# Side-chain swaps in a nanobody modelled against a Ner winged helix-turn-helix protein

The starting design is a 121-residue nanobody (VHH) set against a Ner winged helix-turn-helix DNA-binding domain-containing protein from Alphaproteobacteria.

Target sequence: MPYSTTRTCNAHPEDVKAEVRKKVGSMAALARQHGVSDSVVRAALIRPQPTGNAIIAECLDVPLHAIWPEWYGEDDKRIFPKSTDKA

Starting design: QLQLVETGGGLVKPGGSLRLSCVVSGFTEDVYMLAWVRQAPGKELEWVSSIDVIFGATYYEDSVKGRFTISTDNAKNTLYLQMSSLKPEDTAVYYCARVRLRGGRFYFDHWGQGTQVTVSS

Modelled complex:
């Protein structure tokens, strides 16, 4: 049985920008929503920039490692919080 | 109105295999990360595995690593959990859930009805 695929290379900056544009319209719009300069989110596409990287990851609802496995190690945080109100 | 529907549960002997499916419908464009979460009788919900549908990263709870494989088939809007080397302690209701990331924390905001997996002699 194959393991699921996990990339070892960072996502291409243009692919990340495309996903952000689909959700919020532009990288600049994302920056405005978080009160940061455009450069914070744009730099995050090409180098580790913790603030901008976190903003993008949250925008896309995925872990940092899912986007930038070259910069962020596999997160050993194994406990996802539960929404337990249904049970 | 996102809908998640699990199938594939059943009775299996220890050491056996089973594949669970979760069909995703409704606002599928707003689905970025999915998880399997299980609840054994009398126990709390336990996260099992997650996968993102954009970049393909996968995550597993320690007790299932090497035995379970999470995957997706985007053409069918379906999430899978391939379970192998099943043990009695894997007996649980298995839920499919949508994962969100907010404030640096993951949470589950939509759930399927669950499918029963029973591992017994």
């Amino acid at each position: 049985m194959p393991y699921s695929t996990t990339r070892t290379c960072n996502a291409h900056p243009e692919d990340v920008k495309a996903e952000v544009r689909k959700k919020v319209g532009s990288m600049a719009a994302l920056a405005r929503q978080h009160g940061v300069s455009d450069s914070v989110v744009r730099a995050a596409l090409i180098r580790p920039q913790p603030t901008g990287n976190a903003i993008i990851a949250e925008c896309l609802d995925v872990p940092l490692h899912a986007i930038w496995p070259e910069w962020y190690g596999e997160d050993d945080k194994r406990i996802f919080p539960k929404s337990t109100d249904k049970a | 109105q996102l809908q998640l529907v699990e199938t594939g549960g059943g009775l299996v002997k220890p050491g056996g295999s089973l594949r669970l499916s979760c069909v995703v419908s409704g606002f599928t464009e707003d689905v970025y990360m999915l998880a399997w979460v299980r609840q054994a009788p009398g126990k709390e919900l336990e996260w099992v595995s997650s996968i993102d549908v954009i970049f393909g990263a996968t995550y597993y709870e320690d007790s299932v690593k090497g035995r379970f494989t999470i995957s997706t088939d985007n053409a069918k809007n379906t999430l899978y959990l391939q379970m192998s080397s099943l043990k009695p302690e894997d007996t649980a209701v298995y839920y499919c859930a949508r994962v969100r990331l907010r404030g640096g924390r993951f949470y589950f905001d939509h759930w399927g009805q669950g499918t029963q997996v029973t591992v017994s002699s």

All structures and binding outcomes here are computed, and none is measured. Numbering is sequential along each chain and follows no antibody scheme.

In the binder's CDR2 loop, Phe55 rests on a largely nonpolar target patch including Ala11, Leu60 and Ile67. CDR3 meets the target's acidic Glu58 and Asp61, while binder Trp47, Phe106 and Phe108 gather around target Phe80. Each trial edits the best design so far, called the incumbent.

## Trial 1: D52K/F106Y

Computed against the incumbent, D52K/F106Y is strongly negative for binding. Binder Asp52 lies against target Val62, and binder Phe106 against target Pro63 and Phe80. The swaps reverse a charge and add a hydroxyl beside nonpolar surfaces, but the variant has no reliable placement to show which matters.

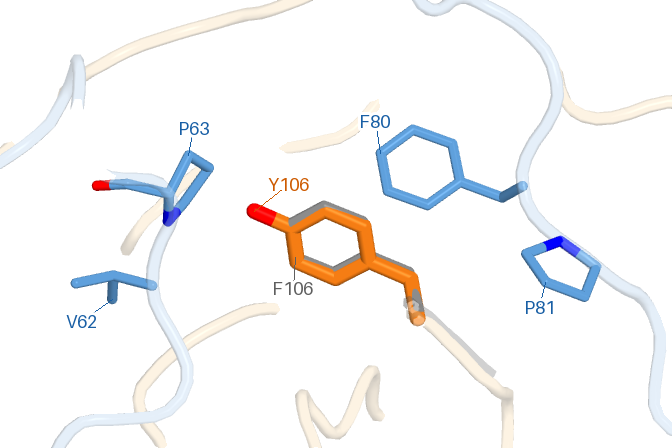
F106Y overlaid on the earlier pose near target Pro63 and Phe80, with the old side chain gray, the new one orange and target residues blue. These views use one predicted model apiece and draw its polar contacts as dashes; the discussion ignores those that don't recur across predictions.

## Trial 2: Y107W/F108W

Placed in the incumbent, Y107W/F108W shifts predicted binding very unfavorably. Binder Tyr107 has no consistent target contact, whereas Phe108 rests on target Phe80 and Pro81. Tryptophan may crowd this site, although the variant's position is too uncertain to tell.

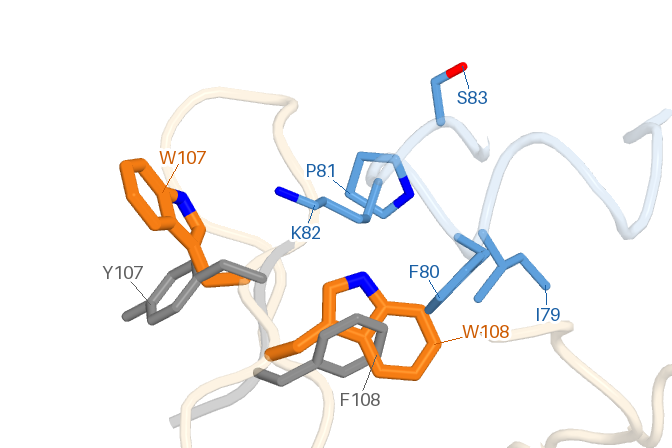
Y107W/F108W with target Phe80, Pro81 and Lys82.

## Trial 3: F55Y/L101R

With F55Y/L101R on the binder, predicted affinity falls far below the incumbent's. One swap adds a hydroxyl at the target's nonpolar patch, and the other puts a positive charge near target Glu58 and Asp61. Burying the hydroxyl seems the likelier cost, but no dependable pose supports that inference.

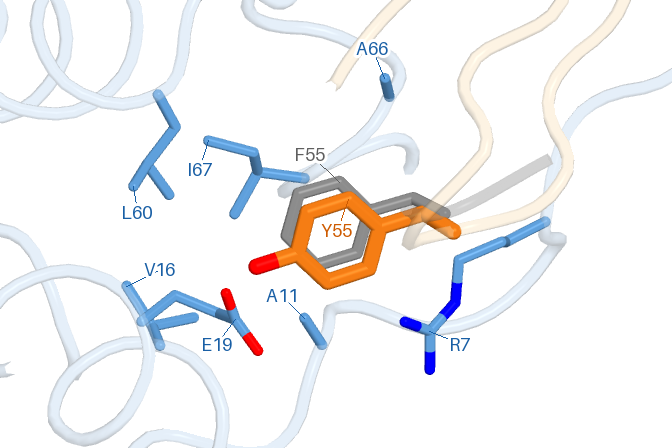
F55Y with target Ala11, Leu60 and Ile67.

## Trial 4: Y32L/G56A

For Y32L/G56A, the predicted call is essentially unchanged binding, so the incumbent stays. Binder Leu32 keeps tyrosine's contacts with target Lys23 and Leu60 but loses Asp61. Binder position 56 only grazes the target's N-terminal loop, before and after. An aromatic ring at 32 appears dispensable.

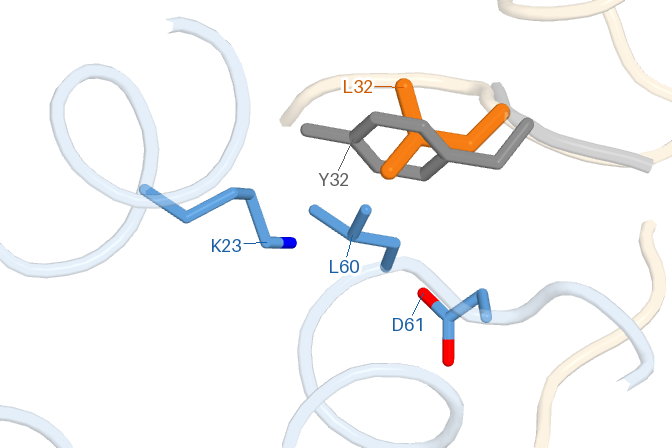
Y32L with target Lys23, Leu60 and Asp61.

## Trial 5: T58S/Y107H

The prediction flags T58S/Y107H as probably looser than the incumbent. Binder Thr58 hydrogen-bonds to target Ser4, and serine retains a hydroxyl, while binder Tyr107 has no steady contact to lose. The variant cannot be placed reliably, and the contacts leave the loss unexplained.

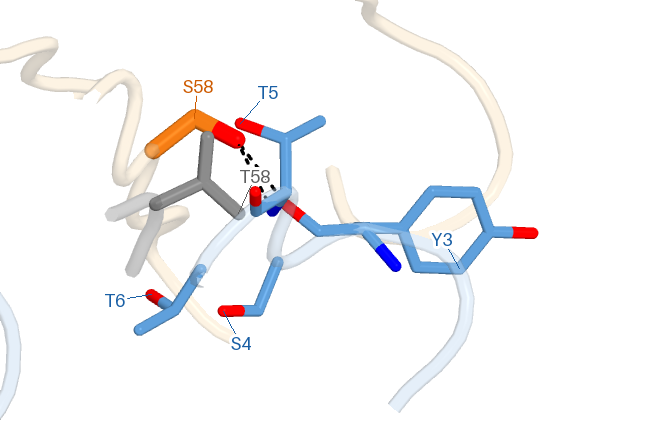
T58S with target Ser4, Thr5 and Thr6.

## Trial 6: M33D/A57Q

The computed outcome of M33D/A57Q is strongly negative relative to the incumbent. Binder Met33 and Ala57 touch target Pro63 and Ala66, respectively. A carboxylate and a longer amide plausibly suit these nonpolar partners poorly, though the new contacts are unresolved.

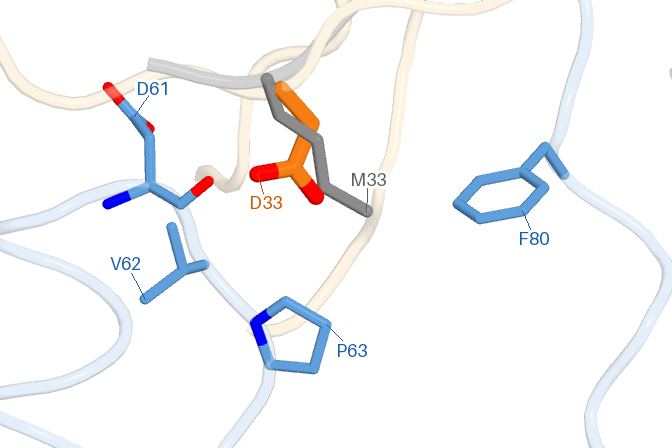
M33D overlaid on the earlier pose near target Asp61, Pro63 and Phe80.

## Trial 7: L101R/F106P

Introduced into the incumbent, L101R/F106P shifts modelled binding unfavorably. Arginine again replaces the leucine beside target Glu58 and Asp61. Proline removes the aromatic ring from target Pro63 and Phe80 and could distort CDR3, but no clear pose emerges to separate these effects.

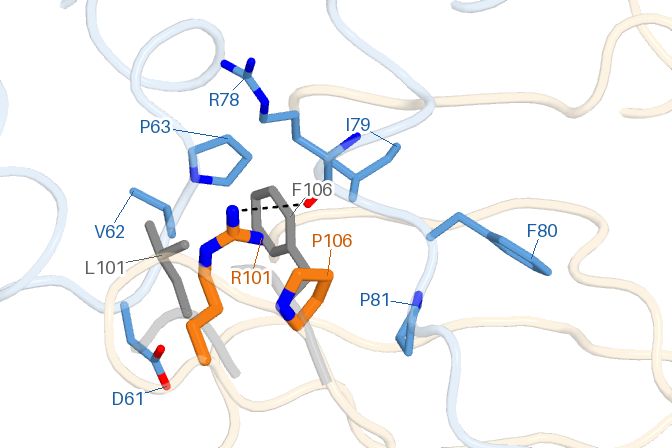
L101R/F106P with target Asp61, Pro63 and Phe80.

## Trial 8: F106Y/F108M

Variant F106Y/F108M has lower predicted affinity than the incumbent. Both binder phenylalanines contact target Phe80. Making one more polar and the other flexible may loosen this aromatic cluster, although the resulting arrangement is uncertain.

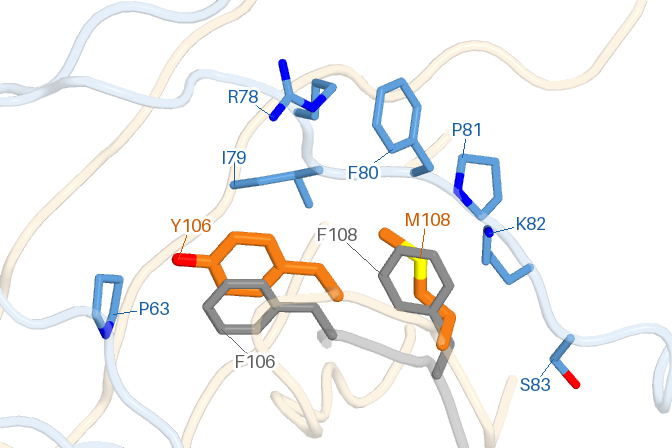
F106Y/F108M with target Pro63, Phe80 and Pro81.

## Trial 9: D52I/A57Q

The predicted call on D52I/A57Q is reduced binding. Binder Asp52 and Ala57 sit against target Val62 and Ala66, respectively. Both replacements are bulkier, so crowding is possible, but the variant yields no trustworthy contacts.

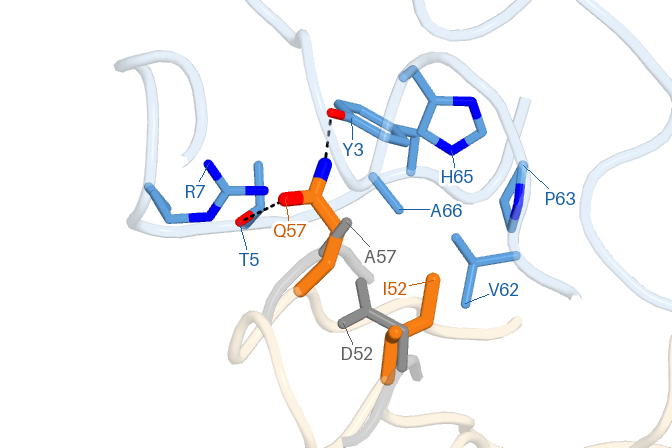
D52I/A57Q with target Val62, His65 and Ala66.

## Trial 10: F55W/T58Y

F55W/T58Y is flagged in the prediction as probably tighter, and becomes the incumbent. Binder Trp55 keeps packing against target Arg7, Ala11, Leu60 and Ile67, while giving up Val62, Ala66 and the hydrogen bond to Arg7. Binder Tyr58 trades threonine's bond to target Ser4 for packing on Thr5 and Thr6, and its backbone bonds to Thr6. The broader indole may cover the nonpolar patch better, but either swap could supply the gain.

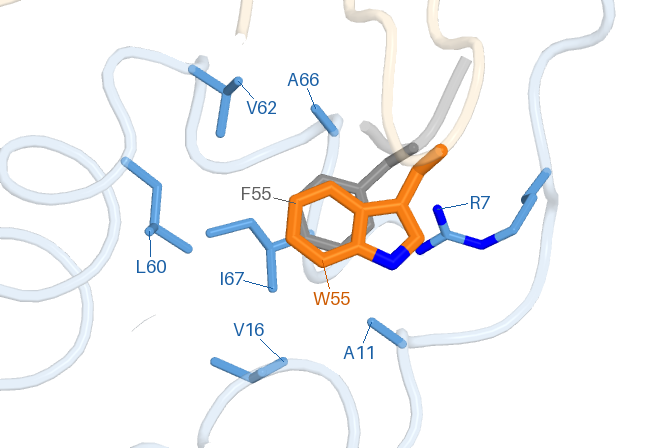
F55W with target Arg7, Ala11, Leu60 and Ile67.

## Trial 11: Y32R/D52A

Computed against the incumbent, Y32R/D52A is positive for binding, and both swaps are carried forward. Binder Arg32 retains contact with target Leu60 and gains a salt bridge to Glu19, despite the like charge of target Lys23 nearby. Binder Ala52, like the aspartate it replaces, only brushes target Val62 and Ala66. The new charge pair, the removal of a carboxylate near nonpolar groups, or both may help.

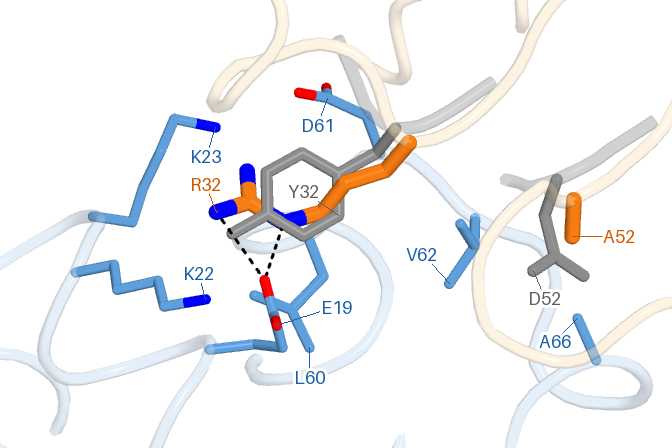
Y32R/D52A with target Glu19, Lys23 and Val62.

## Trial 12: R32Y/L101G

Placed in the incumbent, R32Y/L101G shifts predicted binding sharply for the worse. Binder Tyr32 replaces the salt bridge to target Glu19 with a hydrogen bond. Binder Gly101 still bonds through its backbone to target Asp61, but loses leucine's packing on Glu58 and Asp61. The nanobody shifts position, perhaps because both loops are less firmly anchored.

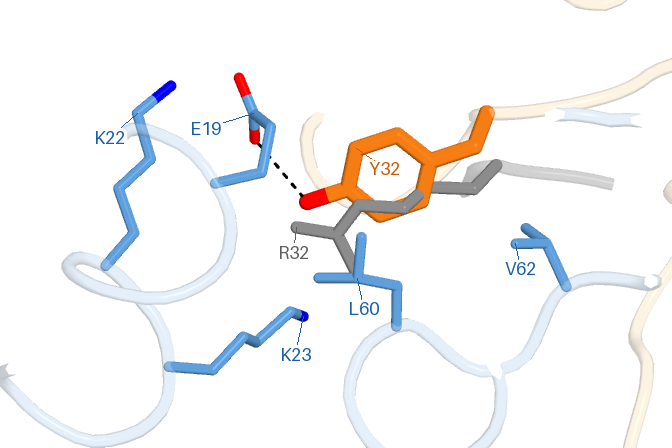
R32Y with target Glu19, Lys23 and Val62.

## Trial 13: Y58S/L101R

With Y58S/L101R on the binder, predicted affinity increases, making this the incumbent. Binder Ser58 only skims target Thr6, where tyrosine packed. Binder Arg101 preserves leucine's contacts with target Glu58 and Asp61 and adds a hydrogen bond to the backbone of target Val62. Its charge plausibly suits this acidic stretch, though its contribution is not isolated. The losses with L101R in trials 3 and 7 may therefore reflect its partner swaps or the earlier background.

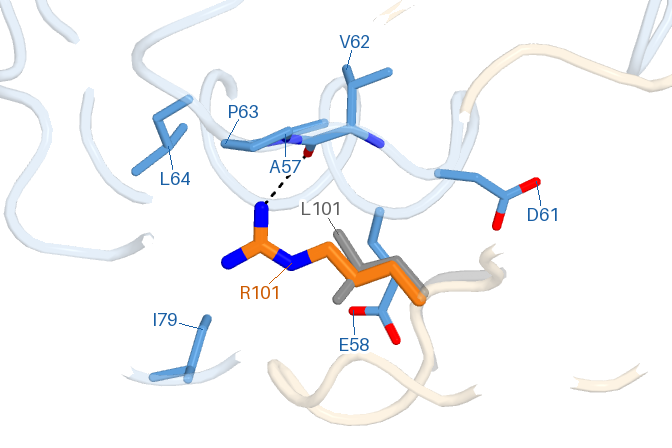
L101R with target Glu58, Asp61 and Val62.

## Trial 14: W55S/Y59L

For W55S/Y59L, the predicted call is greatly reduced binding. The incumbent's Trp55 now also reaches target Val16 and Glu19, whereas serine packs only on Ala11 and bonds to the target's Ala66 backbone. Binder Leu59 loses tyrosine's hydrogen bonds to target His65 and Ala66 and its packing on Pro63 and Phe80. The pose moves, consistent with losing aromatic anchors.

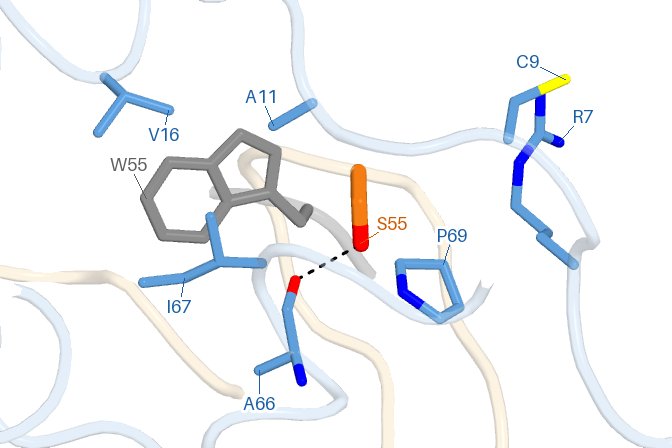
W55S with target Ala11, Ala66 and Ile67.

## Trial 15: W55F/R101Y

The prediction flags W55F/R101Y as probably much looser than the incumbent. Binder Phe55 retains most of tryptophan's contacts, apart from packing on target Arg7. Binder Tyr101 lies along target Asp61, Val62 and Pro63, but loses the Glu58 contact and arginine's hydrogen bonds. Position 101 may bear much of the cost, although binder Leu45 also leaves target Thr84 and Lys86.

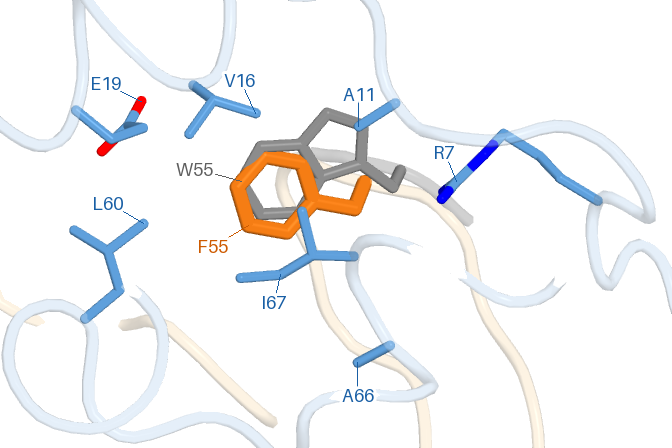
W55F with target Arg7, Val16 and Leu60.

## Trial 16: A52S/W55F

Against the incumbent, the computed outcome of A52S/W55F is negative for binding. Binder position 52 remains in marginal contact. Binder Phe55 gains target Val62 and Ala66 but stops packing on Arg7, Val16 and Glu19, while binder Arg32 switches its salt bridge from target Glu19 to Asp61. The smaller ring may fit less well, though serine could contribute.

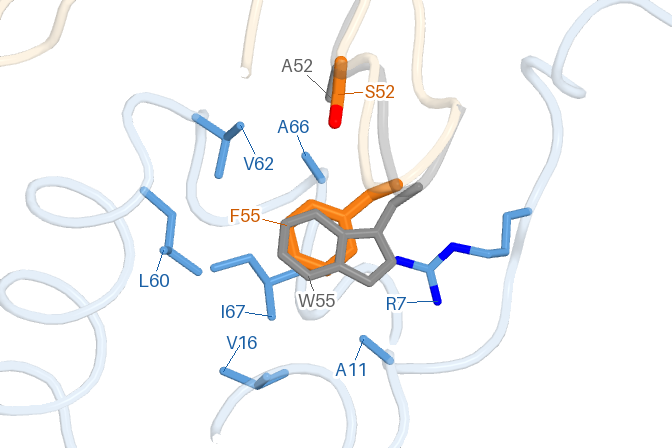
A52S/W55F with target Leu60, Val62 and Ala66.

## Trial 17: R100T/R101A

Introduced into the incumbent, R100T/R101A shifts modelled binding very unfavorably. Binder Thr100 loses the salt bridge to target Asp61. Binder Ala101 keeps a backbone bond to that aspartate, but packs on target Val62 and Pro63 instead of the acidic pair, and the pose changes. The lost attraction apparently outweighs any relief of repulsion between binder Arg100 and target Lys23.

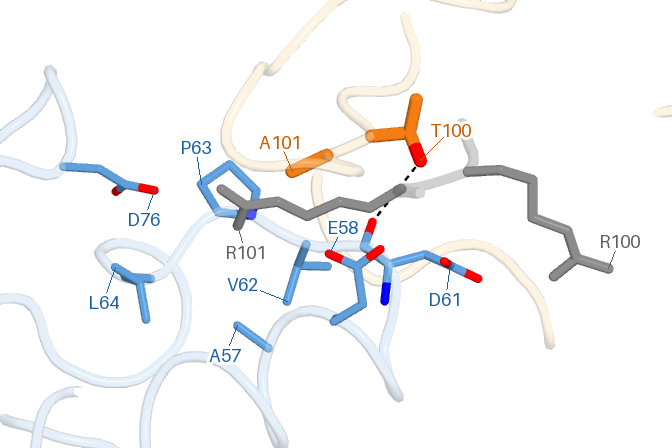
R100T/R101A with target Glu58, Asp61 and Val62.

## Y32R/D52A/F55W/T58S/L101R and what the target favors

The best design overall comes from trial 13. It is predicted to bind far better than the start, with moderate confidence in its modelled interface.

Final design: QLQLVETGGGLVKPGGSLRLSCVVSGFTEDVRMLAWVRQAPGKELEWVSSIAVIWGASYYEDSVKGRFTISTDNAKNTLYLQMSSLKPEDTAVYYCARVRRRGGRFYFDHWGQGTQVTVSS

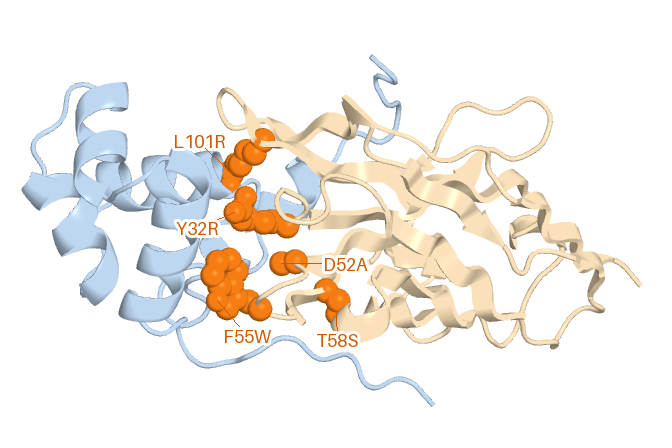
The final complex, with the target pale blue, the binder pale orange and side chains that differ from the start as orange spheres.

Because swaps come in pairs, preferences at single positions are inferences. The predictions favor a large aromatic at binder position 55, with tryptophan covering target Ala11, Val16, Leu60 and Ile67. They also favor keeping binder Met33, Tyr59, Phe106 and Phe108 around target Pro63, Phe80 and Pro81, with the tyrosine supplying hydrogen bonds as well as packing.

At the target's acidic sites they favor arginine: binder Arg32 at target Glu19, and binder Arg100 and Arg101 around target Asp61. Small residues suffice at binder positions 52 and 58. The predictions argue against shrinking binder positions 55, 59, 100 or 101, placing polar groups against the nonpolar patches, and adding bulk at binder positions 52, 57 or 108.